# Designing a minibinder against a ribosomal subunit interface protein

A single tryptophan sat on a strand of our target, the ribosomal subunit interface protein from the Parcubacteria group, in an otherwise largely helical site. The binder was a helical chain of 73 residues.

The target sequence: MRVLIKTTNFSLTPALENLIQEKLVLPVEKLIAKIDEKTNIIFDIELAKTSQRHQKGRIWRAEAQLSLPGRKTPLRAEAVAESLRIAVDETKKEILREIKKYRHKN

The starting binder: SDEEDAELEEYLRRIKPAFPRWYEEFRQGVEAAAASGSGSPEQLETGRAILADFPGWMAELPQDPDELREANR

Predicted structure:
């Protein structure tokens, strides 16, 4: 599985990258391990701090897209939250549900 | 498989003790930037917000791969 992490309006430090690998990437990788036969599996992660200071408590956004065999479009999950941790955790929960649905069909 | 679960458990054991060290390094980086005046107020606010998240994330680290293995069935 190829993993791409992009951040907007803040820096991806080694500490933060390790947290994202542990909290989001690893759970996804485990669920698709039997599908991941060195094929075209791409996991795109976008994390952003919004520049809109008028938004009440929703200043962090996490988005995940997982490109899987047999689909025209990636599985997609996203969340906005008052902290990066919450946004990532909610995005994780959603993408894991989408992977389970995908696996049930195949 | 039991081997995949054992490898994951070993990985979590090796990585989990490292989180307090990574937290301390990140904290020292934020404090150094504040002390030297090299960080903007917005950058410092962002760093402190991420630091506030670290203890919660460390406490919520996966302890058991069984949940994910069951989902794989």
């Amino acid at each position: 599985m190829r993993v791409l992490i992009k951040t907007t309006n803040f820096s991806l430090t080694p500490a933060l990258e390790n947290l994202i690998q542990e909290k989001l990437v690893l759970p996804v990788e485990k669920l698709i391990a039997k599908i991941d036969e060195k094929t075209n599996i791409i996991f795109d992660i976008e994390l952003a701090k919004t520049s809109q200071r008028h938004q009440k408590g929703r200043i962090w956004r996490a988005e995940a897209q997982l490109s899987l065999p047999g689909r025209k479009t990636p599985l997609r999950a996203e969340a906005v939250a008052e902290s990066l941790r919450i946004a990532v955790d909610e995005t994780k929960k959603e993408i894991l549900r989408e992977i389970k649905k995908y696996r049930h069909k195949n | 498989s039991d081997e995949e679960d054992a490898e994951l458990e070993e990985y979590l054991r090796r990585i989990k003790p490292a989180f307090p060290r990574w937290y301390e390094e990140f904290r020292q980086g934020v404090e150094a930037a504040a002390a030297s005046g090299s960080g903007s107020p917005e950058q410092l606010e962002t760093g402190r917000a991420i630091l506030a998240d670290f203890p919660g994330w460390m406490a919520e680290l996966p302890q058991d791969p069984d949940e994910l293995r069951e989902a794989n069935r």

Every structure and outcome here came from computation, and none was measured.

1. Note on Y11F+F19P+F54V: predicted binding went down. The changes removed a hydroxyl and introduced a proline in the binder's first helix, and shrank an aromatic side chain in its second. Neither this variant nor the start could be placed reliably on the target, so contacts offered no explanation. The start remained the running best.

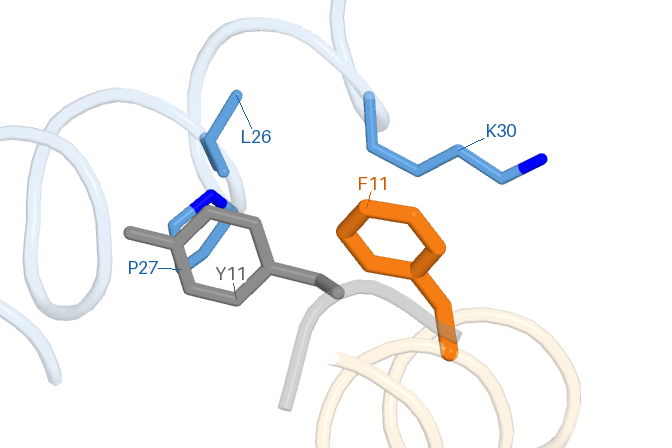
Y11F near target Leu26, Pro27 and Lys30, with the old binder laid onto the new pose, the old side chain gray, the new one orange and target residues blue. Here and below, any dashes link polar atoms that lie close in one sampled model; the text counts only contacts that most of the models share.

2. P65Y left the binder's predicted hold on the target far tighter, and it was carried forward. The binder now had a credible placement, although its new Tyr65 made no consistent target contact. Proline lacks the backbone hydrogen that a helix needs, so replacing it may have steadied the second helix.

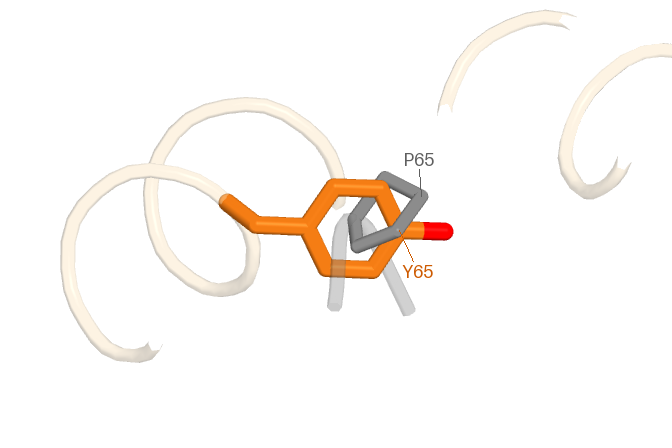
P65Y, with the old binder laid onto the new pose and no target residue near enough to draw.

3. Taken on its own, Q63R appeared neutral for predicted binding. In the second helix, binder Gln63 had only grazed target Asp89 and Lys93. Arginine formed a salt bridge with Asp89 but sat near the target's positive Lys92 and Lys93, so attraction and repulsion may have cancelled. The change was set aside.

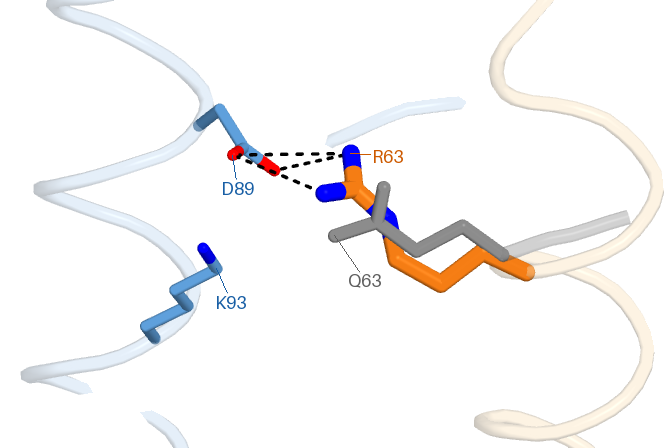
Q63R beside target Asp89 and Lys93.

4. With F19M+L68F+R73E in place, predicted binding fell. Binder Phe19 had rested against target Leu19 and Lys23, whereas methionine reached only Leu19. Binder position 68 kept target Lys30 but lost Pro27, and the terminal residue still only brushed target Arg103. Thinner packing along both helices may explain the drop, and nothing was kept.

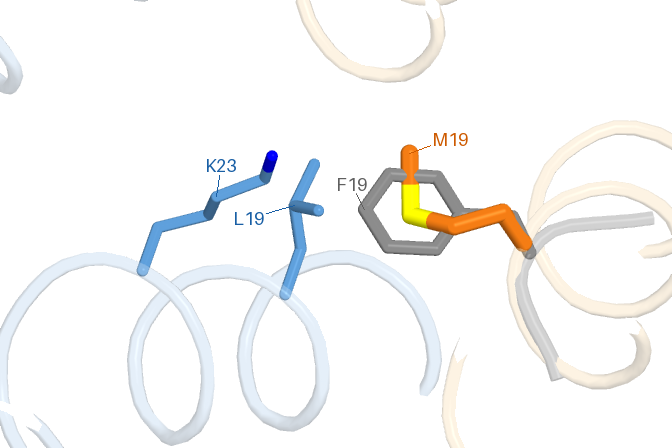
F19M beside target Leu19 and Lys23.

5. For the E7W+D53R+L61W variant, the interface was predicted to bind far worse, and no reliable placement remained. Binder Asp53, in the second helix, had made a hydrogen bond to target Ser83 and a salt bridge to Arg85. An arginine there would face a like charge, though the two bulky tryptophans, at positions that had hardly met the target, could also have hurt.

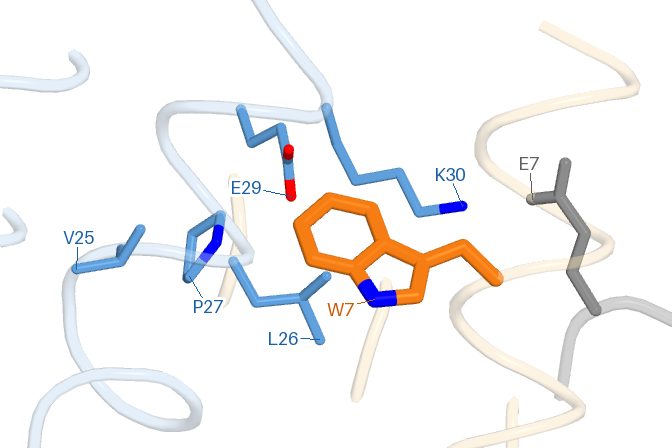
E7W, with the variant laid onto the earlier pose, near target Leu26, Pro27, Glu29 and Lys30.

6. The W22H+D53E+R73W variant fell far short of the running best in predicted binding. Binder Trp22 had spread from the first helix across target Ala15, Asn18, Leu19 and Glu22, and the smaller histidine retained only Asn18. Binder Glu53 preserved the aspartate's contacts, while Trp73 found no steady partner. That made the loss of the broad ring the likeliest cause, though it was not isolated.

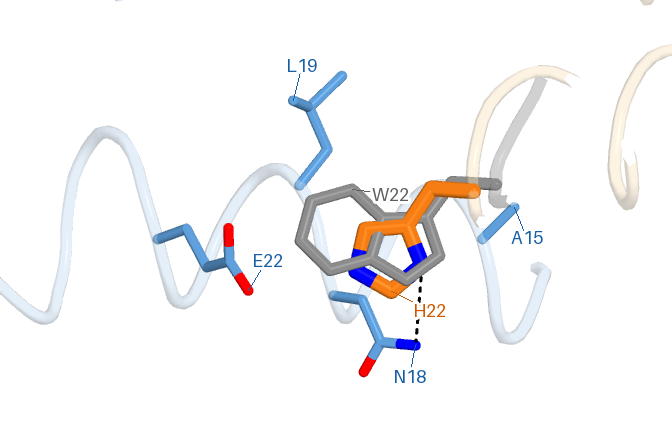
W22H beside target Ala15, Asn18, Leu19 and Glu22.

7. Note on E45N+D53E+Q63R: predicted binding went up, and all three changes were carried forward. Binder Glu53 kept the salt bridge to target Arg85 and lay against Ser83 without the earlier hydrogen bond. Binder Arg63 again paired with target Asp89, and position 45 traded a faint touch on target Lys49 for one on Gln55. The binder's Glu67 also no longer sat near the like charge of Asp89. No single change could claim the gain.

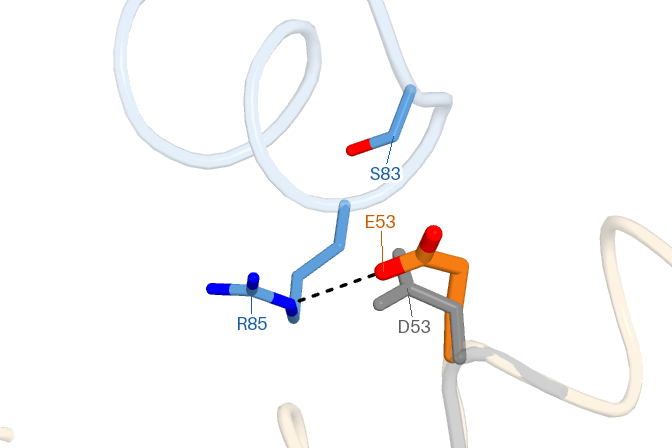
D53E beside target Ser83 and Arg85.

8. E53T left the modelled hold looser than that of the running best. Threonine still touched target Arg85 and hydrogen-bonded to its backbone, but the salt bridge was gone. New packing elsewhere, on target Leu16 and Val88, did not make up the difference. Because this change came alone, it suggested that the negative charge at binder position 53 mattered, and the glutamate stayed.

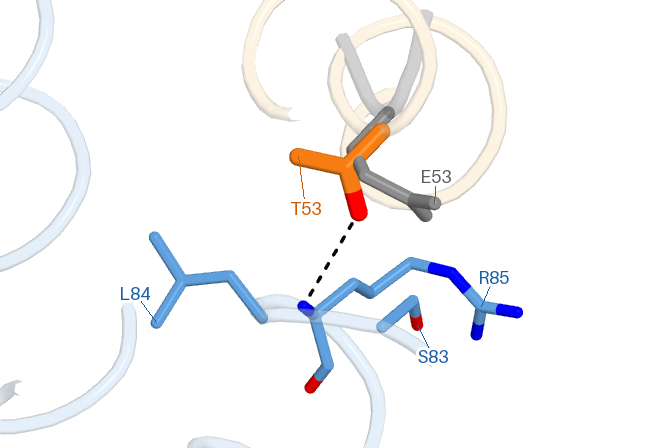
E53T beside target Ser83, Leu84 and Arg85.

9. Taken together, F26W+E53L+A71L appeared to disfavor predicted binding strongly. Binder Leu53 touched target Ser83 but lost Arg85 altogether. In the first helix, the larger Trp26 reached beyond target Thr13 to Ala15 and Leu16, yet binder Trp22 lost target Leu19 and Glu22. Binder position 71 stayed on target Leu31. Both the missing charge and the disturbed aromatic packing may have contributed.

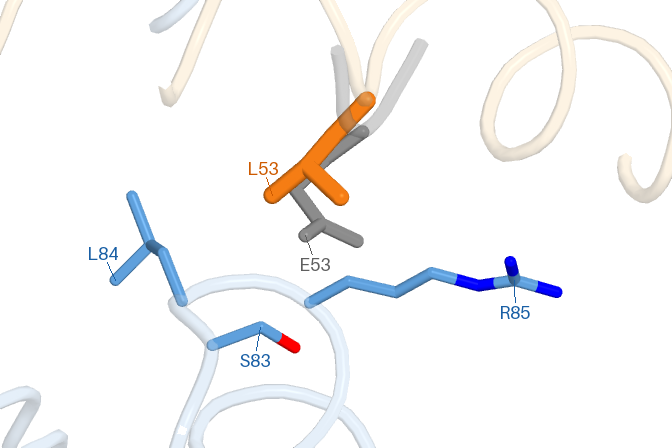
E53L beside target Ser83, Leu84 and Arg85.

10. With I15T+P55L+R63Q in place, computed binding fell sharply. Binder position 15 still lay against target Glu22, and position 55 had no stable contact before or after. Binder Gln63 gave up the salt bridge to target Asp89, but gaining that bridge had made little difference in round 3. The contacts therefore explained the size of the loss poorly, and an effect on the binder's own fold was possible.

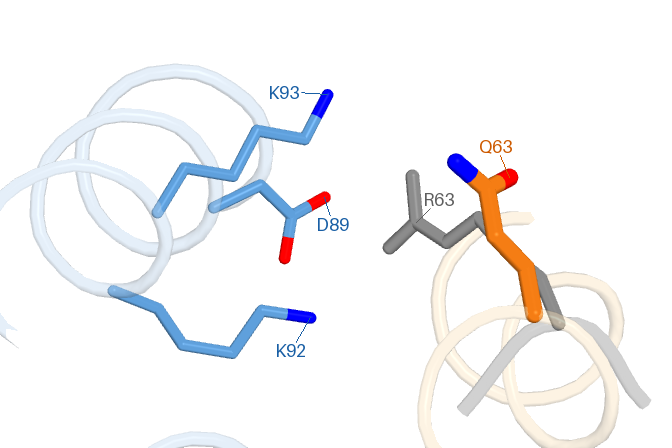
R63Q beside target Asp89, Lys92 and Lys93.

11. For the E53D+R63Q+N72L variant, the interface was predicted to bind about as before, and the running best stood. Binder Asp53 held the bridge to target Arg85 and regained the hydrogen bond to Ser83, suggesting that either acid could serve. Binder Gln63 lost the pairing with target Asp89, while Leu72, at the end of the second helix, settled against target Lys30. Small gains and losses may have balanced.

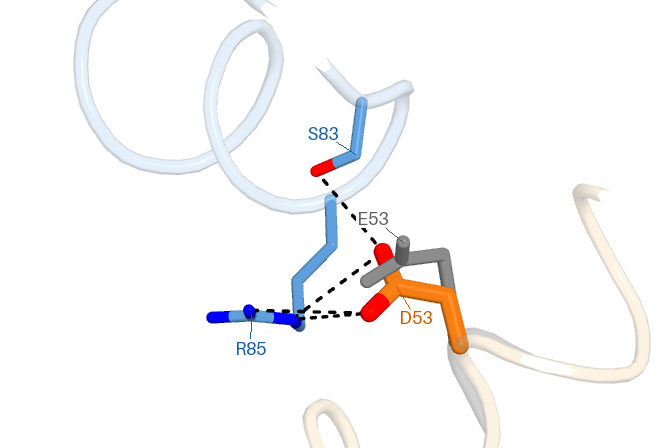
E53D beside target Ser83 and Arg85.

12. The N45D+E67R+L68Y variant's predicted binding underperformed the running best by a wide margin. Binder Glu67 had formed a salt bridge with target Lys92. Arginine instead brought positive charge near Lys92 and Lys93 and paired with target Asp89, which binder Arg63 lost. Binder Tyr68 kept the leucine's partners, and Asp45 lay against target Gln55. The charge reversal seemed the most plausible cause.

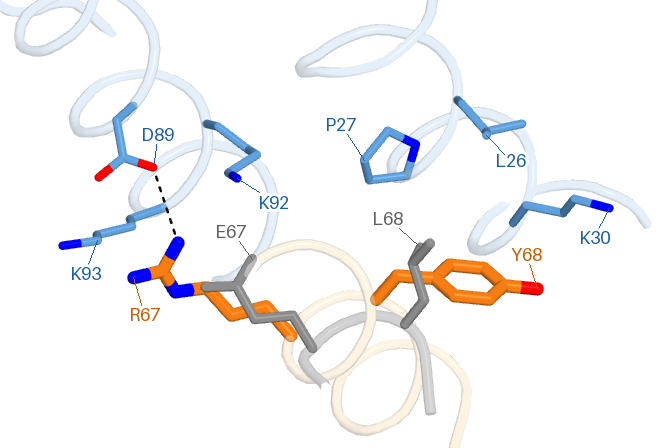
L68Y and E67R near target Pro27, Lys30, Asp89, Lys92 and Lys93.

13. Taken as a set, E53T+G56Y+D64S appeared to weaken predicted binding greatly, and the binder's placement became uncertain. Two acids left the second helix: Glu53, which had paired with target Arg85, and Asp64, which had bridged target Lys23 and Lys92. Short, neutral side chains could not supply those charges, and a tyrosine in place of glycine may also have crowded Arg85.

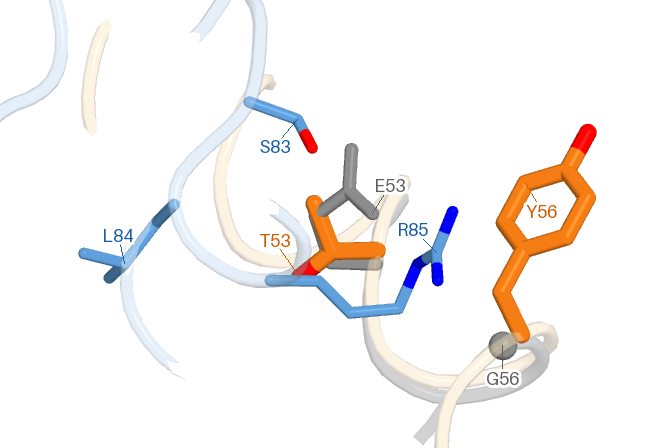
E53T and G56Y beside target Ser83, Leu84 and Arg85.

14. With E53P+L68W+A71V in place, predicted binding dropped steeply, again without a dependable placement. Proline removed the acid facing target Arg85 and may have distorted the second helix. The other changes added bulk where binder Leu68 had met target Pro27 and Lys30, and where binder Ala71 had met target Leu31. Their effects could not be separated.

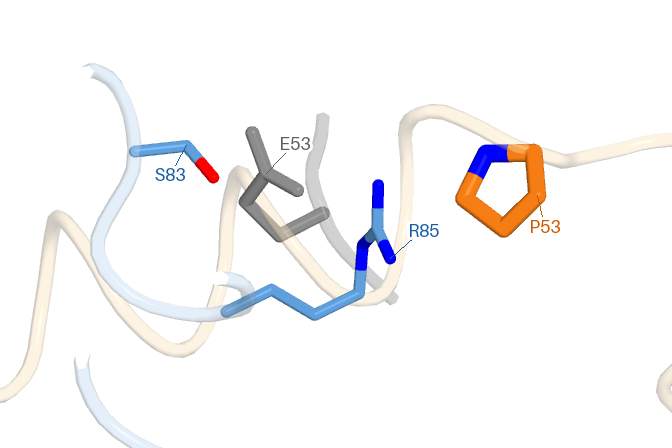
E53P, with the variant laid onto the earlier pose, beside target Ser83 and Arg85.

15. For the Y11L+F26Y+N72L variant, the interface was predicted to bind better, and it became the running best. Binder Leu11 kept the contact with target Leu26. Binder Tyr26 extended from target Thr13 to Ala15 and Leu16, this time without the losses at binder Trp22 seen in round 9. Binder Leu72 covered target Lys30 and Leu31, and binder Thr46 came to rest on the target's lone tryptophan, Trp60. Broader nonpolar packing probably outweighed the loss of salt bridges to target Glu22 and Lys23, though the credit belonged to the set.

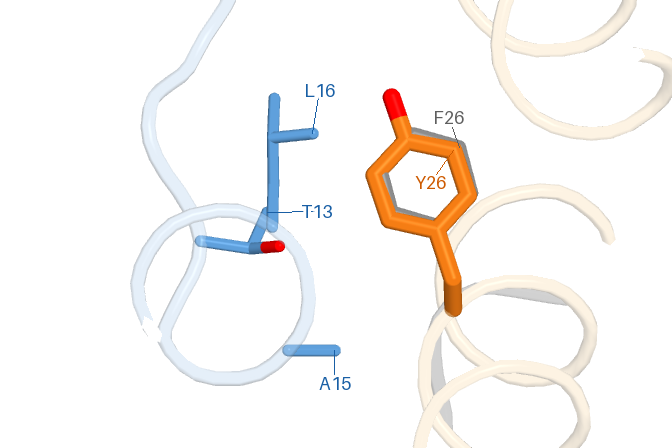
F26Y beside target Thr13, Ala15 and Leu16.

16. The E53H variant's predicted binding lagged far behind the running best. This change alone left the binder without a trustworthy placement. Histidine is bulkier than glutamate and mostly neutral, so it presumably could not replace the salt bridge to target Arg85. As in round 8, the result argued for an acid here.

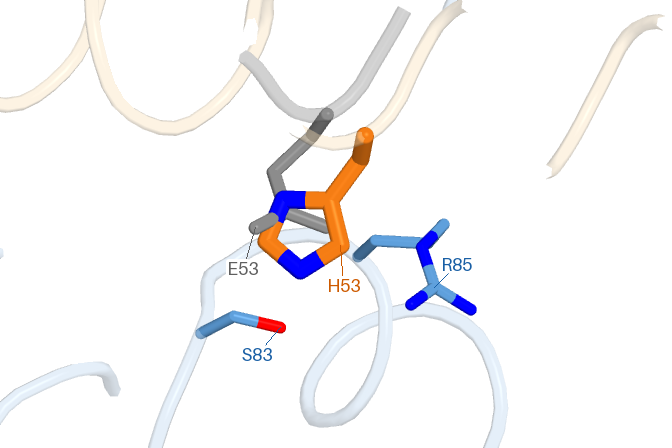
E53H, with the variant laid onto the earlier pose, beside target Ser83 and Arg85.

17. Note on E60I+D64E+L72Y: predicted binding went far down, and the placement was again unreliable. Binder Glu60 had paired with target Arg85, which isoleucine could not do. Binder Asp64 had bridged target Lys23 and Lys92, and the longer glutamate may have fitted less well. Tyrosine also replaced the leucine lying on target Lys30 and Leu31. Any of the three could have mattered, and none was kept.

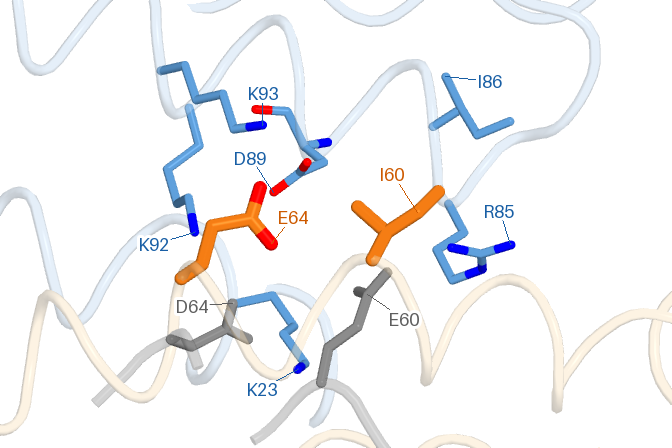
D64E and E60I, with the variant laid onto the earlier pose, near target Lys23, Arg85, Asp89 and Lys92.

The best design overall came from round 15 and carried Y11L+F26Y+E45N+D53E+Q63R+P65Y+N72L. It had a confidently modelled interface and was predicted to bind far better than the start.

Its sequence: SDEEDAELEELLRRIKPAFPRWYEEYRQGVEAAAASGSGSPEQLNTGRAILAEFPGWMAELPRDYDELREALR

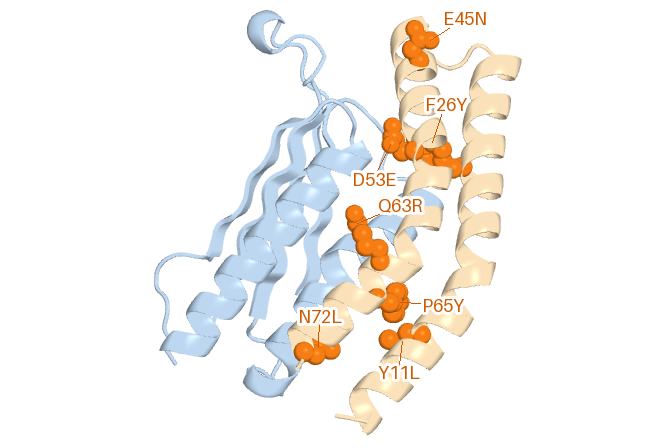
The whole final complex, with the target pale blue, the binder pale orange and side chains that differ from the start as orange spheres.

So what did this target want? The predictions most clearly favored an acid, aspartate or glutamate, at binder position 53, facing target Arg85. They also favored keeping binder Glu60, Asp64 and Glu67 opposite the basic patch of target Arg85, Lys23 and Lys92, although that evidence came from combined changes. Tyrosine was strongly preferred to proline at binder position 65, and in the final model it hydrogen-bonded to target Glu22.

Around those charges, the predictions favored broad nonpolar packing. The binder's aromatic Phe19, Trp22 and Tyr26 covered the target from Thr13 to Lys23, and its leucines at 11, 68 and 72 covered target Leu26, Pro27, Lys30 and Leu31. Binder Ile50 and Trp57 also packed widely, but were never varied. The things to avoid were losing the acid at binder position 53 and, less certainly, shrinking the rings at 19 and 22, placing a positive charge at 67, or adding prolines to the helices.